# Tuning an antibody against a Bacillus phosphotransferase

The starting design is an antibody Fv that sits across helices and loops of a Bacillus phosphotransferase, with VH making most of the contacts and VL holding one flank.

The target sequence, which may be one domain of the enzyme: IIHRDMHLSNVIFKYNEFQGFIDFELLERNVRVFDLCYCCTSILSELYSDEELRRKWQHIISKIFEGYNKQNILMKEELQSIWYVMLSIQVIFITYFVQLKDLLKLNEEMFFWIFANKETIEELIESSVQI

The starting design: VH: EVHLQQSGPELVKPGASVKMSCKTSGYNFDRFSMHWMKQSHGKSLEWIGGIGLIYDKITYNQKFKVRATLTVGRSSSTAYMDLRSLTSEDSAVYYCVRTGPGTGLGLAVWGAGTTVTVSS VL: DIVLTQSPGSLTVSLGQRATISCRASESLDEYPFSYVHWYQQKPGQSPKLLIYRASNLEFGIPARFNGSGSGTDFALTINPVEADDVATYFCQQSHLRRVTFGGGTKLEIK

Modelled complex:
Amino acid sequence: IIHRDMHLSNVIFKYNEFQGFIDFELLERNVRVFDLCYCCTSILSELYSDEELRRKWQHIISKIFEGYNKQNILMKEELQSIWYVMLSIQVIFITYFVQLKDLLKLNEEMFFWIFANKETIEELIESSVQI
Amino acid sequence: EVHLQQSGPELVKPGASVKMSCKTSGYNFDRFSMHWMKQSHGKSLEWIGGIGLIYDKITYNQKFKVRATLTVGRSSSTAYMDLRSLTSEDSAVYYCVRTGPGTGLGLAVWGAGTTVTVSS
Amino acid sequence: DIVLTQSPGSLTVSLGQRATISCRASESLDEYPFSYVHWYQQKPGQSPKLLIYRASNLEFGIPARFNGSGSGTDFALTINPVEADDVATYFCQQSHLRRVTFGGGTKLEIK
Repeated sequence: IIHRDMHLSNVIFKYNEFQGFIDFELLERNVRVFDLCYCCTSILSELYSDEELRRKWQHIISKIFEGYNKQNILMKEELQSIWYVMLSIQVIFITYFVQLKDLLKLNEEMFFWIFANKETIEELIESSVQI
Repeated sequence: EVHLQQSGPELVKPGASVKMSCKTSGYNFDRFSMHWMKQSHGKSLEWIGGIGLIYDKITYNQKFKVRATLTVGRSSSTAYMDLRSLTSEDSAVYYCVRTGPGTGLGLAVWGAGTTVTVSS
Repeated sequence: DIVLTQSPGSLTVSLGQRATISCRASESLDEYPFSYVHWYQQKPGQSPKLLIYRASNLEFGIPARFNGSGSGTDFALTINPVEADDVATYFCQQSHLRRVTFGGGTKLEIK
């Protein structure tokens, strides 16, 4: 029922007890990385059903990061956070869908797939930002 | 503009180690991976390994993994390769090579090579 | 490891003619939407020079008479017309799944 229409400000407020005080510069970098990762995981939820679609997802996200980085250079620390931010988004949706069995299962499976594919995801990001 | 300056030739005895360098200029060192190739005289190229500088990830060709070590000096924008336990089969030219942007490990920028000669 | 087999091992052509060099892989080099084969020219005493990346993309500064084609396991480099400056050894290289191997090379000579 609830879709991936969550606004970034709502996410930050829900996690205030874990983040404590956020530096404004760090917050700005976290916001744009969060938006990119939110887009990527939303696309994955639509393409998760089989291995071929997950390979198409890999190409799509490399184009997203390539395109974004050409307009706004992503910092090394931001790039290093991407995998962790993707996992964090999945934890948010797992918690959010705790009473919706099918959506909970999907987001749990996505979490473990992203976790298992750290190397692949980082290699895709690294190659997409070489400019 | 982009330049990879490799260290000079090495003449060593069997069982020795050699550490060669690749000083870079003209690009953002931290954004590209650096790769090392071996070419024996008159033969094709062998990939030794690569080091990615965003995620600090090193990948080795299994053939070289026990004897090769890839490192970098970030402040000097220099890549290094240490090759140990040398035999006559290690006599070759060794290249450092940077990937081209968006090429999927197309090897766009090559150093001039370091010649290693292993003789008794 | 993926084996790349180049043919022929050497090739002699006349100036102005077409030269075609084949590279066959032991397994598919396709990773949607690209094929991860690259071509290099190496002259004696020099470092290899990238000509073509991802099967068919011409590297910056390389003349249009160099052309790459193919997909799956079968790839070719075509030089047309062949010029005197093209005397060299040519290598294919694959980077499928970020592992790197090279073909054995093809020497191009002019009559």

Numbering runs sequentially along each chain. Binder residues are marked VH or VL, and all others belong to the target. Every structure and binding effect here comes from computation, not experiment.

The center of the site is an acidic helix bearing E119, E122, E123 and E126. VH I54 and VH Y55 lie between it and L79, while VH K57 and VL R98 form salt bridges to it. VH F32 rests on Q130 in the target's tail, and CDR-L1 leans against H59.

This design is our first reference. Each mutant is built on the reference and compared with it, and replaces it only if predicted to bind better.

## CDR-H2 and the surrounding loops

Is predicted binding stronger or weaker with VH K57F and VL P33A? Much weaker. The lysine forms salt bridges with E119 and E123, and the proline rests against H59. The mutant cannot be placed reliably on the target, so its contacts are unknown. Phenylalanine cannot pair with acidic side chains, and alanine loosens a loop that proline stiffens, so either could be responsible.

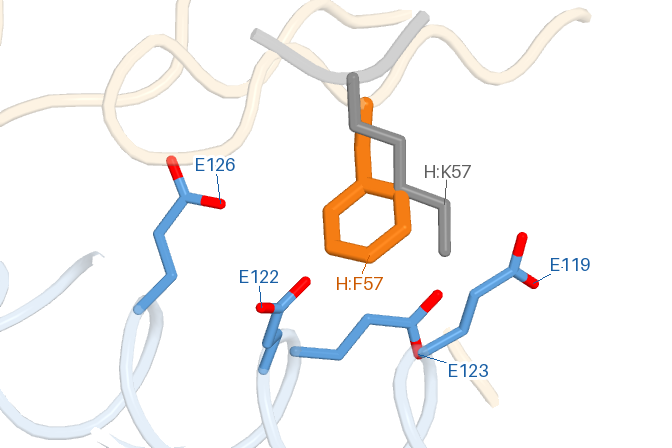
VH K57F beside target E119, E122, E123 and E126, with the old side chain gray, the new one orange and the target's residues blue. The close-ups each come from a single predicted structure, whose polar contacts are dashed; the text follows the consensus of the predictions, so the two can differ.

Which way, if any, do VH F32M and VH Y55H move predicted binding? Sharply downward. In the reference, VH F32 lies on Q130, while VH Y55 hydrogen-bonds to the L79 backbone and presses against L79, Q80, E122 and E126. Again no trustworthy pose emerges. A flexible methionine and a smaller, more polar histidine may be poor replacements for these broad rings.

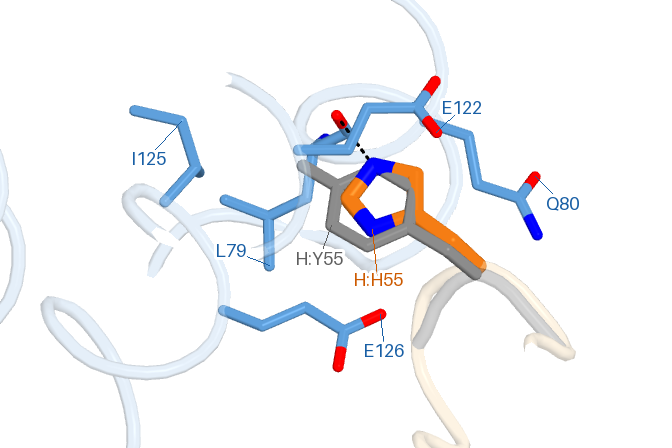
VH Y55H among target L79, Q80, E122, I125 and E126.

Are VH S33W and VH L53E bad news for binding? No, the predicted news is neutral. The serine only grazes Q130, whereas tryptophan reaches E126 to pack and hydrogen-bond, and new salt bridges join VH D56 to K76 and VH K57 to E122. However, the backbones of VH 53 and VH I54 lose their hydrogen bonds to E126, and CDR-L1 gives up some packing. Gains and losses seem to cancel, and the reference stays.

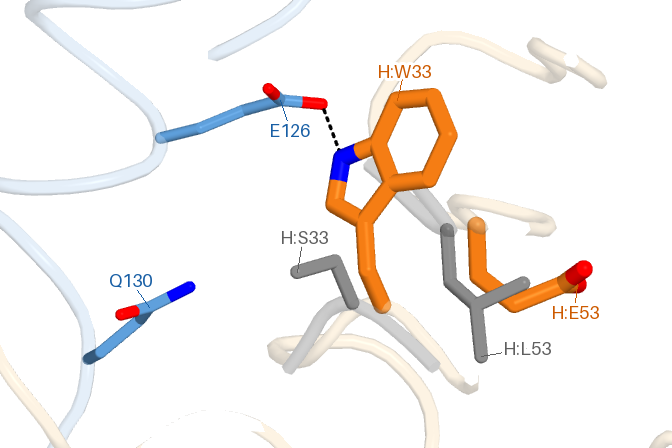
VH L53E and VH S33W with target E126 and Q130.

Is binding preserved with VH I54W and VH P101L? No, it is predicted to fall steeply. The isoleucine fits against L79 and E126, with its backbone hydrogen-bonded to Q80 and E126, while the proline hardly meets Q130. Both replacements are bulkier, so crowding is plausible, but there is no dependable pose to confirm it.

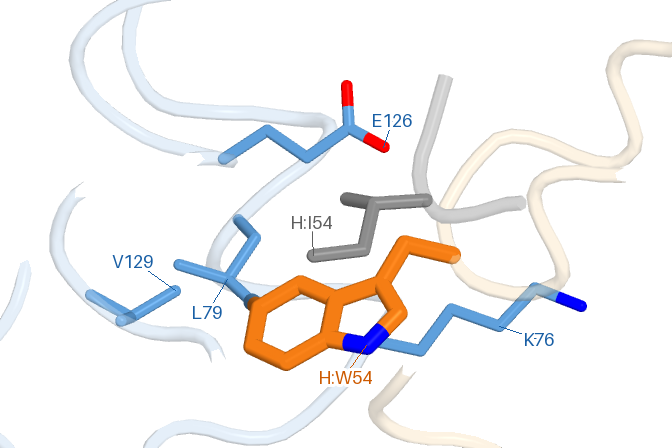
VH I54W near target K76, L79, E126 and V129.

Does the VH R31Y and VH T99R mutant come out stronger or weaker? Far weaker, by prediction. VH R31 hydrogen-bonds to the L74 backbone, and VH T99 sits at the fringe of Q130. Tyrosine may be unable to reproduce that bond, or the long new arginine may lack room. The pose is too uncertain to tell.

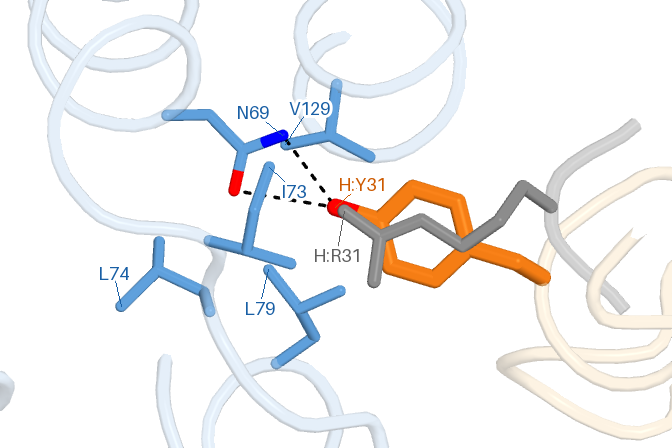
VH R31Y beside target N69, I73, L74, L79 and V129.

## Around E126 and the target's tail

In what direction does VH P101H alone move binding? Downward, in the model. Proline scarcely touches the tail, whereas histidine packs against Q130 and I131 and hydrogen-bonds to their backbones. VH R31 also gains a bond to the V129 backbone. These added contacts do not explain the decline, though losing proline's hold on the loop or accommodating a larger ring could carry a cost.

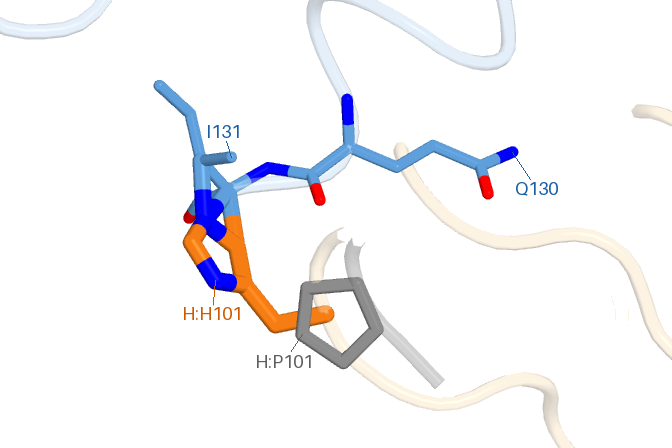
VH P101H next to target Q130 and I131.

Is VH S33R bad news for binding? No, good news: predicted binding rises. Where serine only brushes Q130, arginine extends to E126, lies against it and forms a salt bridge. The backbones of VH L53 and VH I54 lose their bonds to E126, but the charge pair apparently more than repays that. Tryptophan, in its double mutant, reached the same glutamate without offering a positive charge. This mutant becomes the reference.

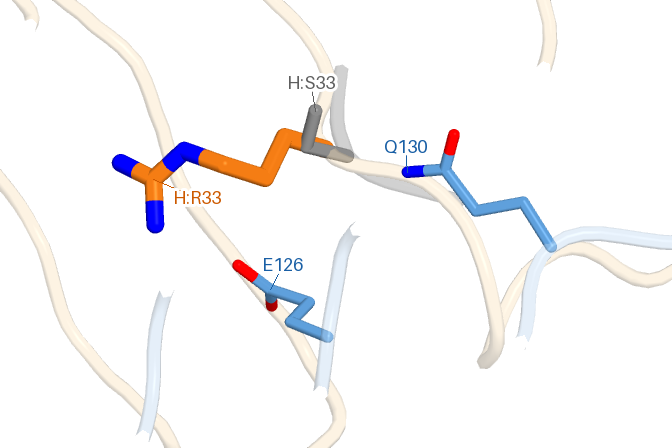
VH S33R with target E126 and Q130.

Does binding survive VH F32W together with VH R33G? It is predicted to drop a long way. Tryptophan covers Q130 and I131, just as phenylalanine does in the current reference. Glycine, though, leaves only a faint touch on Q130 in place of the packing and salt bridge at E126. That loss is the likelier cause, although a cost from the larger ring cannot be excluded.

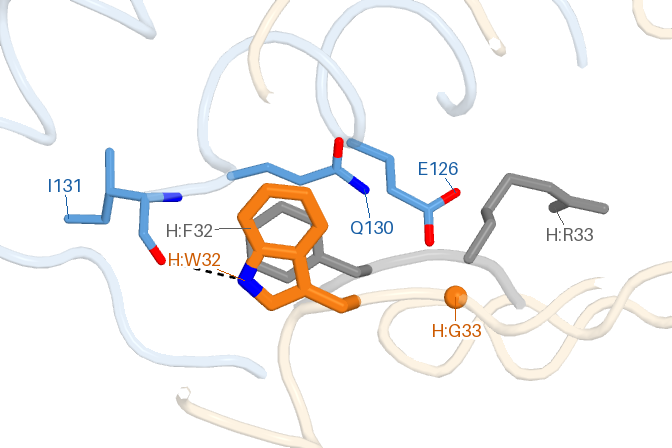
VH F32W and VH R33G with target E126, Q130 and I131.

Stronger or weaker with VH R33A and VH Y55W? Much weaker, the model says. Alanine is too short and uncharged to keep the E126 salt bridge. Tryptophan holds on to Q80 and E122 and adds I125, but gives up tyrosine's contacts with L79 and E126. Both substitutions loosen the grip on E126, so they may share the blame.

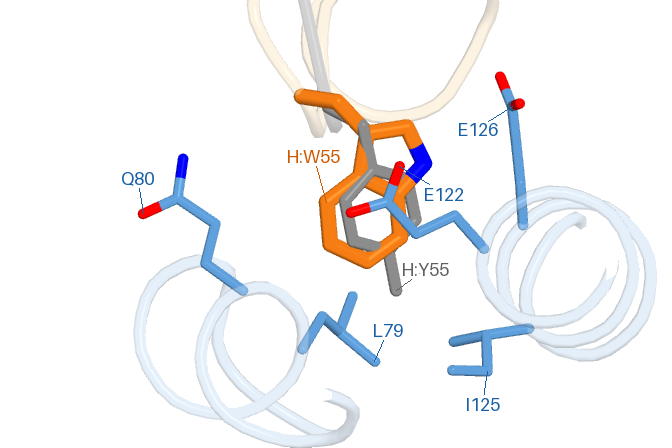
VH Y55W among target L79, Q80, E122, I125 and E126.

Where do VH R31L and VL F34N take predicted binding? Far downward. Leucine's side chain cannot make arginine's hydrogen bonds to the L74 and V129 backbones, though its own backbone bonds to Q130. The small, polar asparagine loses phenylalanine's contact with H59 and finds no lasting partner. Gains elsewhere, including a hydrogen bond from VH T99 to Q130, do not appear to offset the losses on both flanks.

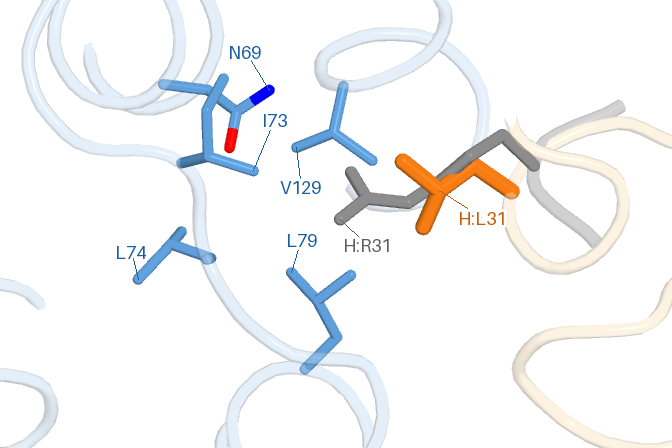
VH R31L beside target N69, I73, L74, L79 and V129.

## The VL loops and the target's helices

Do VL E31N and VL R98W spell trouble for binding? No, it is predicted to improve. VL 31 goes from no steady contact to a light touch on R55, and sheds a negative charge. At VL 98, the salt bridge to E123 gives way to a ring spread across E119, E122, E123 and E126, with a hydrogen bond to E126 and another from its backbone to E123. VL F34 also gains L124.

Glutamates have nonpolar stems as well as charged tips, and tryptophan can engage both. That probably drives the gain, although neither substitution is tested alone. Both enter the reference.

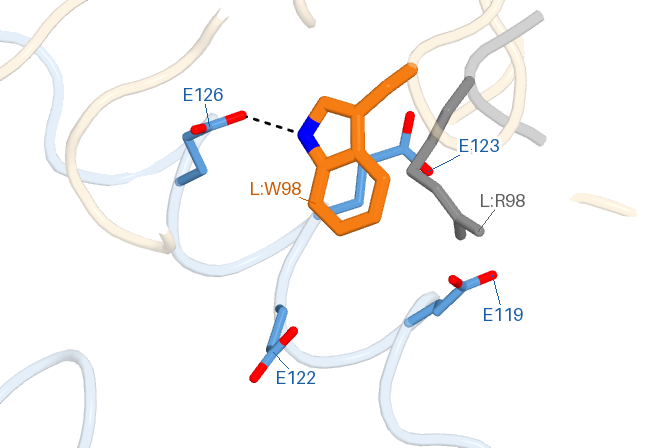
VL R98W against target E119, E122, E123 and E126, with the old binder laid onto the new pose.

Is binding maintained with VH G52Q and VL W98H? No, the predicted loss is large. Glutamine packs against and hydrogen-bonds to E126, which glycine hardly reaches, but histidine shrinks tryptophan's broad footprint to E123 alone. VH Y55 also slips off E126. The smaller ring probably costs coverage, and the glutamine may crowd an already busy spot.

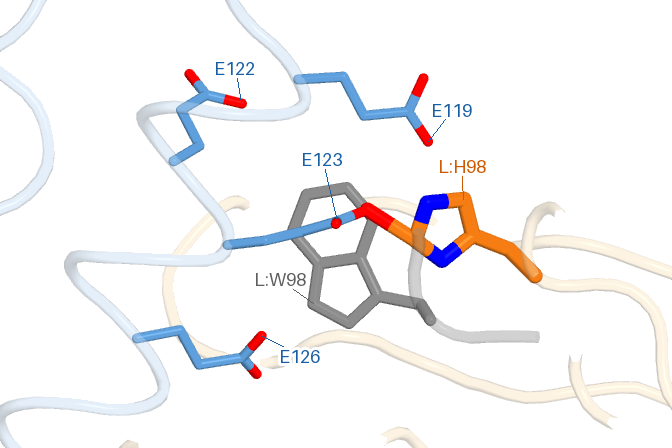
VL W98H against target E119, E122, E123 and E126.

Is VL F34Y stronger or weaker? Neither: predicted binding is about equal. Both rings lie on S62 and L124, with tyrosine trading Q58 for H59. The added hydroxyl finds no hydrogen bond to the target, which suggests the ring does the work. The reference keeps phenylalanine.

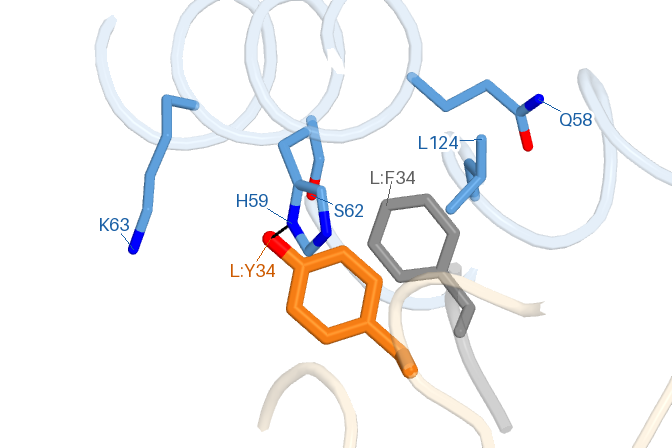
VL F34Y near target Q58, H59, S62, K63 and L124.

## CDR-H3 and the loops on either side

Which way does binding move with VH Y55F and VH P101G? Upward, by prediction. Phenylalanine gives up the hydrogen bond to the L79 backbone, but keeps tyrosine's packing partners and adds the hydrophobic I125. Glycine, like proline, only skims Q130, while nearby VH T103 now rests on S127. A better-seated ring, a more flexible CDR-H3, or both could explain the gain. The pair is carried into the reference.

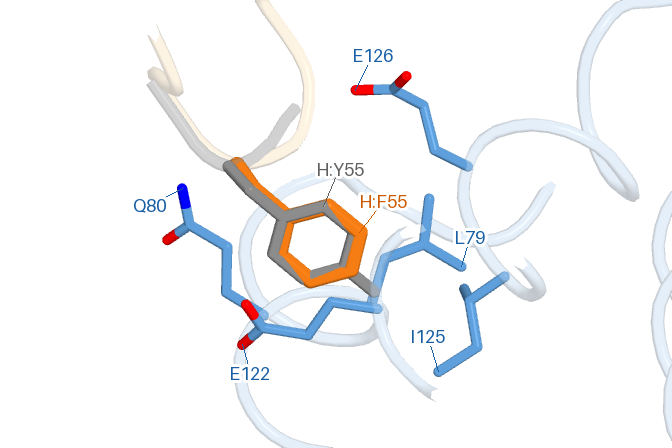
VH Y55F among target L79, Q80, E122, I125 and E126.

Are VH T103L and VL L97Y bad news for binding? Yes, predicted binding suffers badly. Threonine hydrogen-bonds to S62 and packs against S127, and its replacement exchanges both for contact with L124. At VL 97, tyrosine keeps T120 but loses leucine's contact with E119 and its backbone bond to E123. VH T99 and VL P33 lose contacts too, suggesting that the extra bulk unsettles the wider fit.

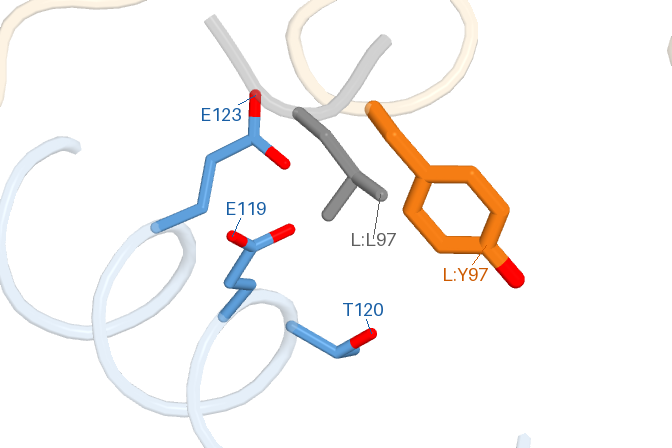
VL L97Y beside target E119, T120 and E123.

## What this target wants

The best design carries VH S33R, VH Y55F, VH P101G, VL E31N and VL R98W. It is predicted to bind far better than the start, with a confidently modelled interface.

Its sequence: VH: EVHLQQSGPELVKPGASVKMSCKTSGYNFDRFRMHWMKQSHGKSLEWIGGIGLIFDKITYNQKFKVRATLTVGRSSSTAYMDLRSLTSEDSAVYYCVRTGGGTGLGLAVWGAGTTVTVSS VL: DIVLTQSPGSLTVSLGQRATISCRASESLDNYPFSYVHWYQQKPGQSPKLLIYRASNLEFGIPARFNGSGSGTDFALTINPVEADDVATYFCQQSHLWRVTFGGGTKLEIK

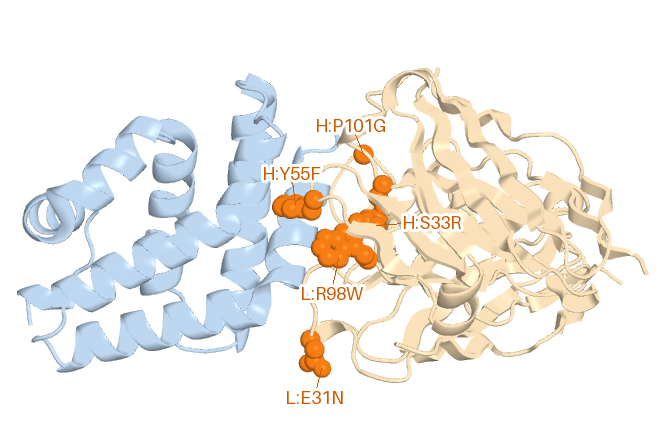
The final complex, with the target pale blue, the binder pale orange and the side chains that differ from the start as orange spheres.

The predictions favor meeting the acidic helix with both charge and broad packing. Arginine at VH 33 pairs with E126 and is the only gain isolated by a single substitution. Lysine at VH 57 pairs with E119, and tryptophan at VL 98 spans the glutamates, with leucine at VL 97 alongside. Toward L79 and I125, the favored arrangement is isoleucine at VH 54 and phenylalanine at VH 55.

At the edges, the models favor arginine at VH 31 for the L74 backbone, phenylalanine at VH 32 for the tail, and either phenylalanine or tyrosine at VL 34. In CDR-H3, they prefer threonines at VH 99 and VH 103 to hydrogen-bond with Q130 and S62, and a small residue at VH 101.

They disfavor adding bulk to CDR-H3, removing the positive charges that face the glutamates at VH 33 and VH 57, and swapping broad rings for smaller polar side chains. Most of that evidence comes from paired substitutions, so it is less certain for any one position. Extra contacts alone are no guarantee either: histidine at VH 101 adds them and still lowers predicted binding.